Engineer: The target is a small auxin up regulated protein from Petrosaviidae: MGSRRGPSCKFESSETPKGYVPVLVVAGERSERFMLRVELFKHPFIVALLQRAAEEFGFQQRGVIRLPCDVEEFRRALLELS

The starting nanobody, numbered sequentially, is: QVQLVEYGGGSVQAGGYLRLSCVASGSTSSINSMGWYRQAPGKERELVASILRSGLAYYADSVKGRFTISRDNAKNTVYLQMNSLKPEDTAVYYCAASVRSPRGDVYWGQGTQVTVSS

Structure prediction before any mutation:
């Protein structure tokens, strides 16, 4: 198996790892970026946030997916889901 | 490896109420999220409400204020209290549960019919 592009750090090292989708969790003035494994997007909790995001923010043509949830609640929920 | 069975569907007049329940069995300790979806004839299935083991719940805008999701973790049961029903709430309602697994497996019930007549 030939060399793949190494994981070496570049100024774009914040690019999304394979199998992950970046999301921005937003509640009020607080927000935080998370990287979610793609398979989590079928879990009812994540589906609910995606559906609410579409209802609240509309479809985004570009940029990171925004999820309306308290950041600390989301962090705790993510541990439960993963 | 998780089985879900819905109860409580039926027919009611507009303005009425129904309470759905969904009982999970099997490897239930791995369930981390449960929810209710619905599908009307000729339409795509949509999420109605979702709830985590912690009790955190989310609702579709179309049902917010009218429906309440709750769960009893000891009985591995999720409920949907449906108040102020409208004809557009007519659908087959499905219970879903996700489990902690590398694949993110999701299990589905067989569905229960809710019919709201005007």
């Amino acid at each position: 198996m030939g060399s793949r592009r190494g994981p070496s750090c570049k100024f774009e090292s914040s690019e999304t790892p394979k199998g992950y989708v970046p999301v921005l969790v937003v509640a009020g003035e607080r927000s935080e970026r998370f990287m979610l494994r793609v398979e989590l997007f079928k879990h009812p909790f994540i589906v609910a946030l995606l559906q609410r995001a579409a209802e609240e923010f509309g479809f985004q043509q570009r940029g990171v997916i925004r999820l309306p949830c308290d950041v600390e609640e989301f962090r705790r929920a993510l541990l439960e889901l993963s | 490896q998780v089985q879900l069975v819905e109860y409580g569907g039926g027919s009611v007049q507009a303005g009425g109420y129904l309470r759905l329940s969904c009982v999970a069995s099997g490897s239930t300790s791995s369930i981390n999220s449960m929810g209710w979806y619905r599908q009307a004839p000729g339409k795509e299935r949509e999420l109605v409400a979702s709830i985590l083991r912690s009790g955190l719940a989310y609702y579709a805008d179309s049902v917010k204020g009218r429906f309440t999701i709750s769960r009893d973790n000891a009985k591995n049961t999720v409920y949907l209290q449906m108040n102020s029903l409208k004809p557009e709430d007519t659908a087959v309602y499905y219970c879903a549960a996700s489990v902690r697994s590398p694949r993110g497996d999701v299990y589905w019930g067989q569905g229960t019919q809710v019919t709201v007549s005007s």

Analyst: Every structure and outcome here is a computed prediction, and none reflects a measured affinity.

Engineer: What does V106D do in the nanobody's CDR3?

Analyst: It is predicted to be very harmful. Valine rests against the target's Lys42, whereas the aspartate mutant has no reliable docked pose. Despite the nearby positive charge, this spot probably needs a nonpolar side chain.

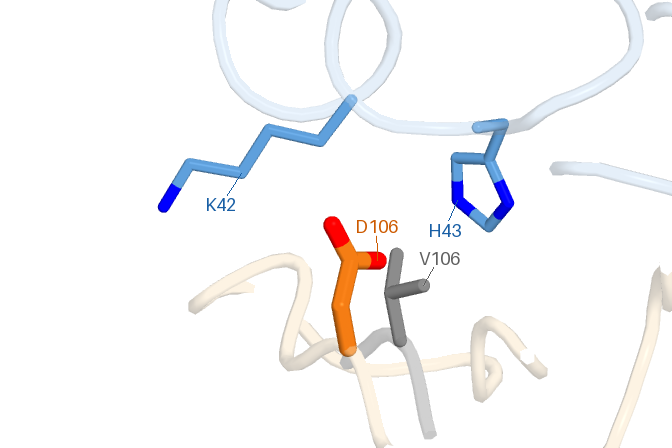
V106D beside target Lys42 and His43, with the old side chain gray, the new one orange and target residues blue. Here and below, any dashes link polar atoms that lie close in one sampled model; a bond that most other predictions lack is treated as absent in the text.

Engineer: And L56E, in CDR2?

Analyst: The prediction is again very harmful. Leucine lies against target Phe45 and Glu73, and with glutamate the binding arrangement becomes uncertain. Placing an acid beside an aromatic ring and another acid plausibly costs packing and adds repulsion.

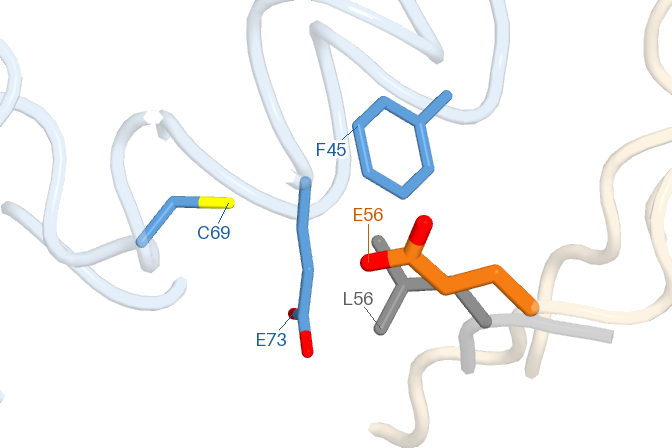
L56E with target Phe45, Cys69 and Glu73.

Engineer: How does S33T fare in CDR1?

Analyst: It is predicted to be harmful. Serine hydrogen-bonds to the backbone of target Phe45. Threonine retains a hydroxyl, yet gives no dependable pose, perhaps because branching so near the backbone fits poorly here.

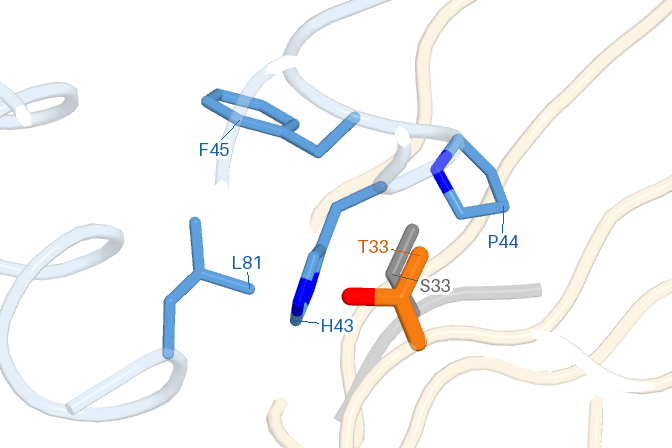
S33T with target His43, Pro44, Phe45 and Leu81.

Engineer: What about N32S, next door?

Analyst: That is predicted to be helpful, and the mutant becomes the working design. Asparagine touches target Glu80 and Leu81 and hydrogen-bonds to their backbones, while serine only leans on Leu81. Losing bonds doesn't explain a gain, though the smaller residue may let the loop settle more comfortably.

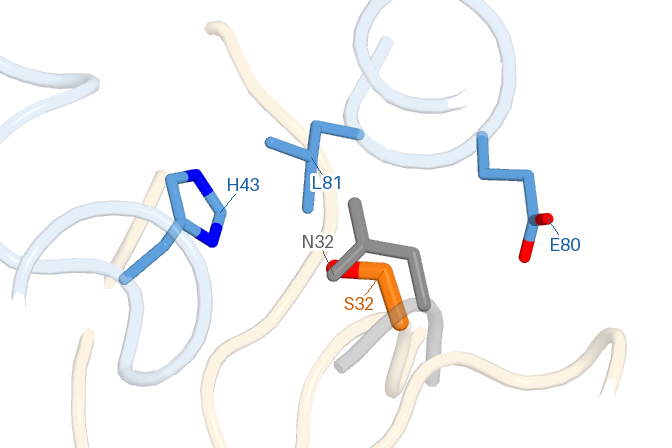
N32S with target His43, Glu80 and Leu81.

Engineer: What happens with S98G in CDR3?

Analyst: It looks harmless in the predictions, but brings no gain, so Ser98 stays. Serine packs and hydrogen-bonds with target His43, whereas glycine only grazes His43 and Pro44. The binder may compensate through its Gly104 backbone and Val106 side chain, which both now engage His43.

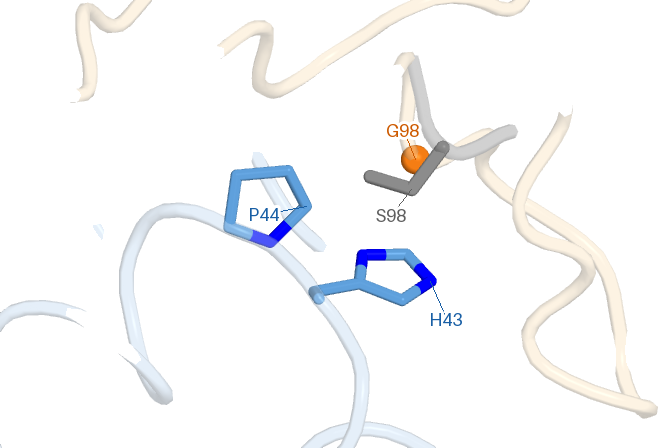
S98G with target His43 and Pro44.

Engineer: And S101Q, further along that loop?

Analyst: This one is predicted to be harmful. Glutamine keeps the backbone bond to target Leu81, but trades serine's hydrogen bond to His43 for packing against Arg37 and Leu40. Elsewhere, the binder's Val99 backbone bonds to target His43, and its Asp61 leaves target Glu55. The longer side chain may displace the loop unfavorably.

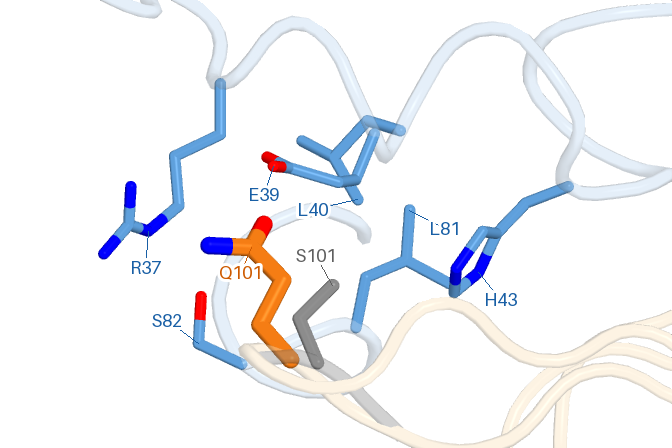
S101Q with target Arg37, Glu39, Leu40, His43, Leu81 and Ser82.

Engineer: How does S33D compare with the working design?

Analyst: It is predicted to be helpful and is carried forward. Aspartate preserves serine's contact with target Pro44 and bond to the Phe45 backbone, adds a hydrogen bond to His43, and packs against His43, Phe45 and Leu81. Its carboxylate seems able to reach both polar partners without threonine's early branch. Binder Leu56 does lose contact with target Phe45.

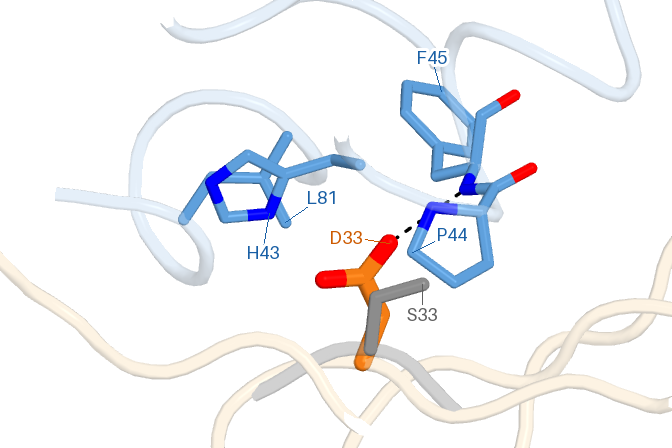
S33D with target His43, Pro44, Phe45 and Leu81.

Engineer: What does L56M change?

Analyst: Little: it is predicted to be harmless, and leucine stays. Both side chains rest on target Glu73, suggesting that another flexible hydrophobic residue can do the same job.

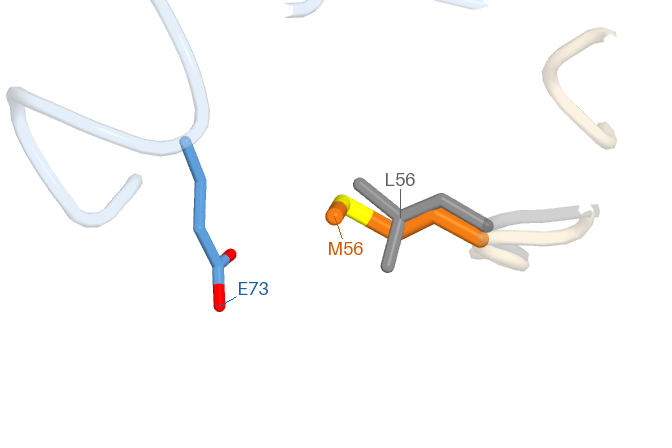
L56M with target Glu73.

Engineer: And R100H in CDR3?

Analyst: It is predicted to be neutral and isn't kept. Arginine lies against target Ser82, while histidine packs on Leu81 and hydrogen-bonds to the Ser82 backbone. Either seems adequate beside the end of the target chain.

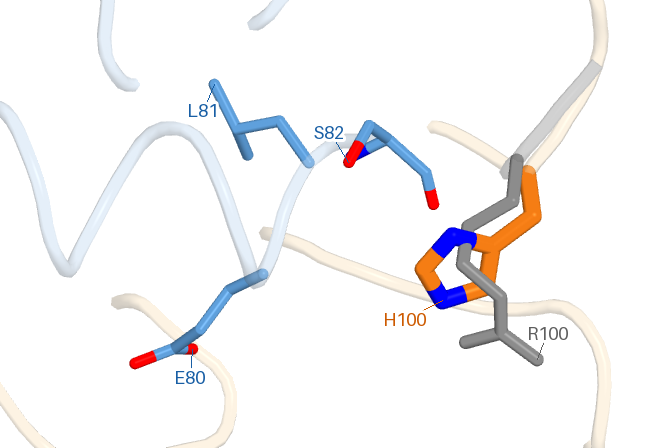
R100H with target Glu80, Leu81 and Ser82.

Engineer: What about D33Y+L52Y, spanning CDR1 and CDR2?

Analyst: Together they are predicted to be very harmful. The mutations remove aspartate's bonds to target His43 and Phe45, along with the leucine that nestles against Phe45, Ala77 and Glu80. No convincing pose emerges. Two large rings may overcrowd this patch, but neither can be blamed individually.

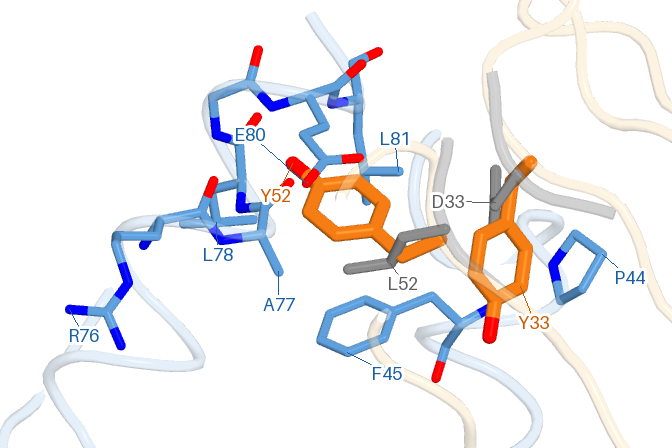
D33Y+L52Y overlaid on the working design's pose, with target Pro44, Phe45 and Arg76 through Leu81.

Engineer: How does S54L+Y58N do in CDR2?

Analyst: The pair comes out harmless in the predictions, leaving the working design unchanged. Leucine keeps the backbone bond to target Glu80 and replaces serine's side-chain bond with packing. Tyrosine touches target Phe45, Leu49, Arg52 and Cys69 and bonds to Glu73, whereas asparagine touches Ala48 and bonds to Arg52. Binder Leu56 regains target Phe45, while binder Tyr37 loses target Val47 and binder Ser98 loses its bond to target His43. These exchanges may roughly cancel.

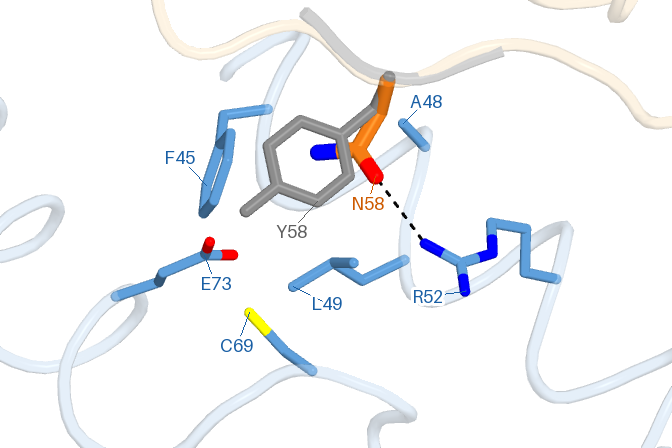
Y58N with target Phe45, Ala48, Leu49, Arg52, Cys69 and Glu73.

Engineer: What about S98G+S101N in CDR3?

Analyst: This combination is predicted to be helpful, and both mutations join the working design. Glycine again gives up serine's bond to target His43. Ser101 has no stable target contact by this stage, but Asn101 bonds through its backbone to target Arg37. The binder's Val99 and Gly104 backbones now bond to target His43, and its Val106 packs there too. The loop probably sits better as a whole. S98G alone was neutral in an earlier design and S101N is untested alone, so the credit belongs to the pair.

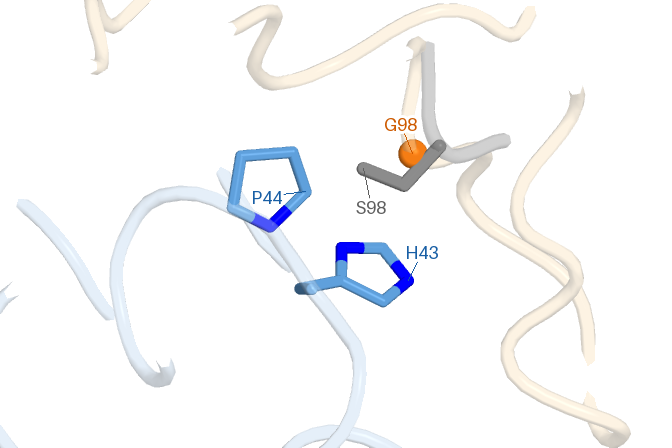
S98G with target His43 and Pro44.

Engineer: Does P102S alter that loop's grip?

Analyst: It is predicted to be harmless, and proline remains. Both residues hydrogen-bond to target Arg37 through their backbone, which likely makes the side chain secondary.

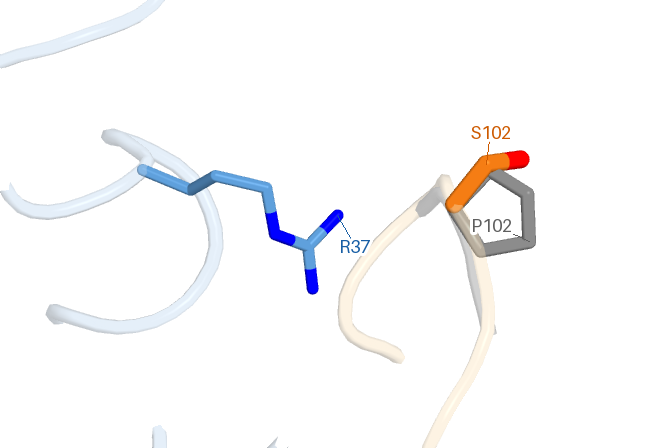
P102S with target Arg37.

Engineer: And G35N in CDR1?

Analyst: That is predicted to be very harmful. Glycine scarcely reaches target Pro44. Asparagine presses against it, while binder Asp33 and Ser50 lose Pro44 and binder Tyr37 loses target Val47. New contacts from binder Ser32 to target His43 and binder Ser50 to target Phe45 don't compensate. Glycine apparently leaves room that the target's proline needs.

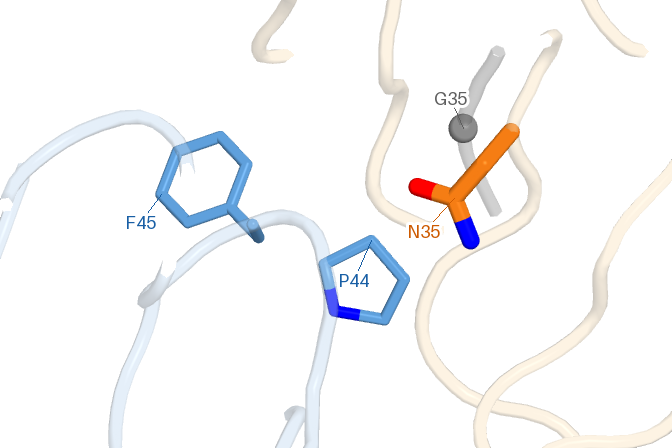
G35N with target Pro44 and Phe45.

Engineer: What about its neighbor, with M34F?

Analyst: The predicted effect is neutral, so methionine stays. Both residues only brush target Pro44, probably because this side chain faces the nanobody's core. Binder Ser32 gains a bond to target His43 and binder Leu52 reaches target Leu81, without evident benefit.

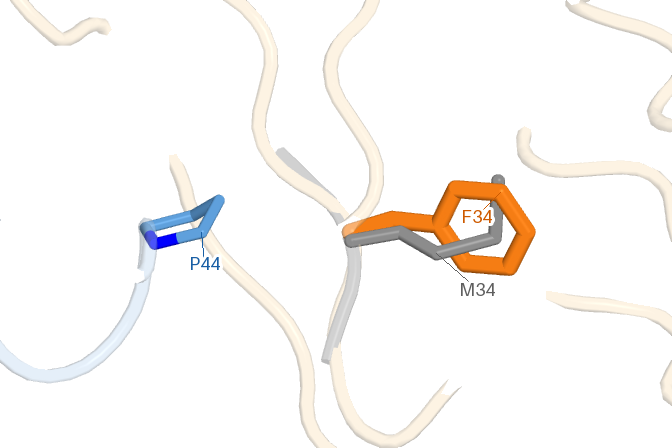
M34F with target Pro44.

Engineer: How does R53K fare in CDR2?

Analyst: It is predicted to be harmless and isn't adopted. Lysine preserves both the positive charge and the backbone hydrogen bond to target Glu80.

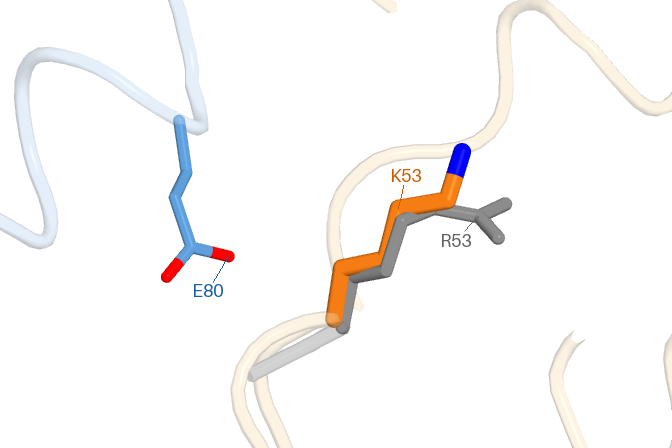
R53K with target Glu80.

Engineer: And S50I+L56I in the same loop?

Analyst: That pair is predicted to be harmful. Ile50 extends serine's contact with target Pro44 to Phe45 and Ala48, while Ile56 rests on Glu73 as leucine does. Binder Arg100 gains target Glu80 and binder Lys64 moves away from the like-charged target Arg52, but binder Gly104 and Val106 both lose target His43. Added bulk may shift the target away from CDR3, though the two mutations can't be separated.

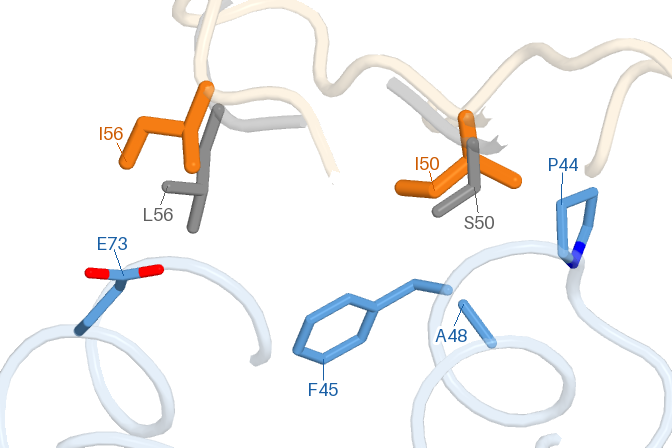
S50I+L56I with target Pro44, Phe45, Ala48 and Glu73.

Engineer: Which design comes out best overall?

Analyst: The one carrying N32S+S33D+S98G+S101N, which is predicted to be far better than the start and has a confidently modelled interface: QVQLVEYGGGSVQAGGYLRLSCVASGSTSSISDMGWYRQAPGKERELVASILRSGLAYYADSVKGRFTISRDNAKNTVYLQMNSLKPEDTAVYYCAAGVRNPRGDVYWGQGTQVTVSS

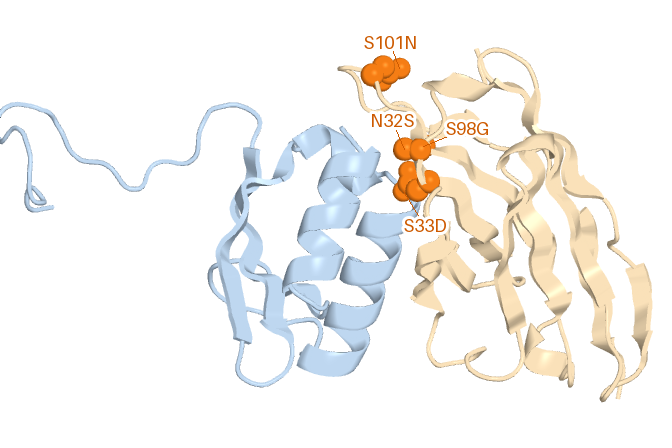
The whole final complex, with the target pale blue, the binder pale orange and side chains differing from the start as orange spheres.

Engineer: So what does this target want from a binder?

Analyst: The predictions favor a close fit around the target's Lys42 to Phe45. On the binder, that means a small serine at 32, aspartate at 33 to bond with target His43 and the Phe45 backbone, and glycine at 35 to accommodate target Pro44. In CDR3, they favor Gly98 with Asn101, backbone bonds to target Arg37, Lys42 and His43, and nonpolar Val106.

The binder's framework residues Tyr37 and Leu47 cover target Val47. Its Leu52 packs against target Phe45 and Ala77, its residues 53 and 54 bond to target Glu80, and position 56 suits leucine or methionine. Binder positions 34, 53, 100 and 102 tolerate the substitutions tried.

The predictions disfavor acids at binder positions 56 and 106, threonine at 33, asparagine at 35, glutamine at 101, paired tyrosines at 33 and 52, and paired isoleucines at 50 and 56. Extra contacts seem worthwhile only when they preserve the fit around target His43 and Pro44.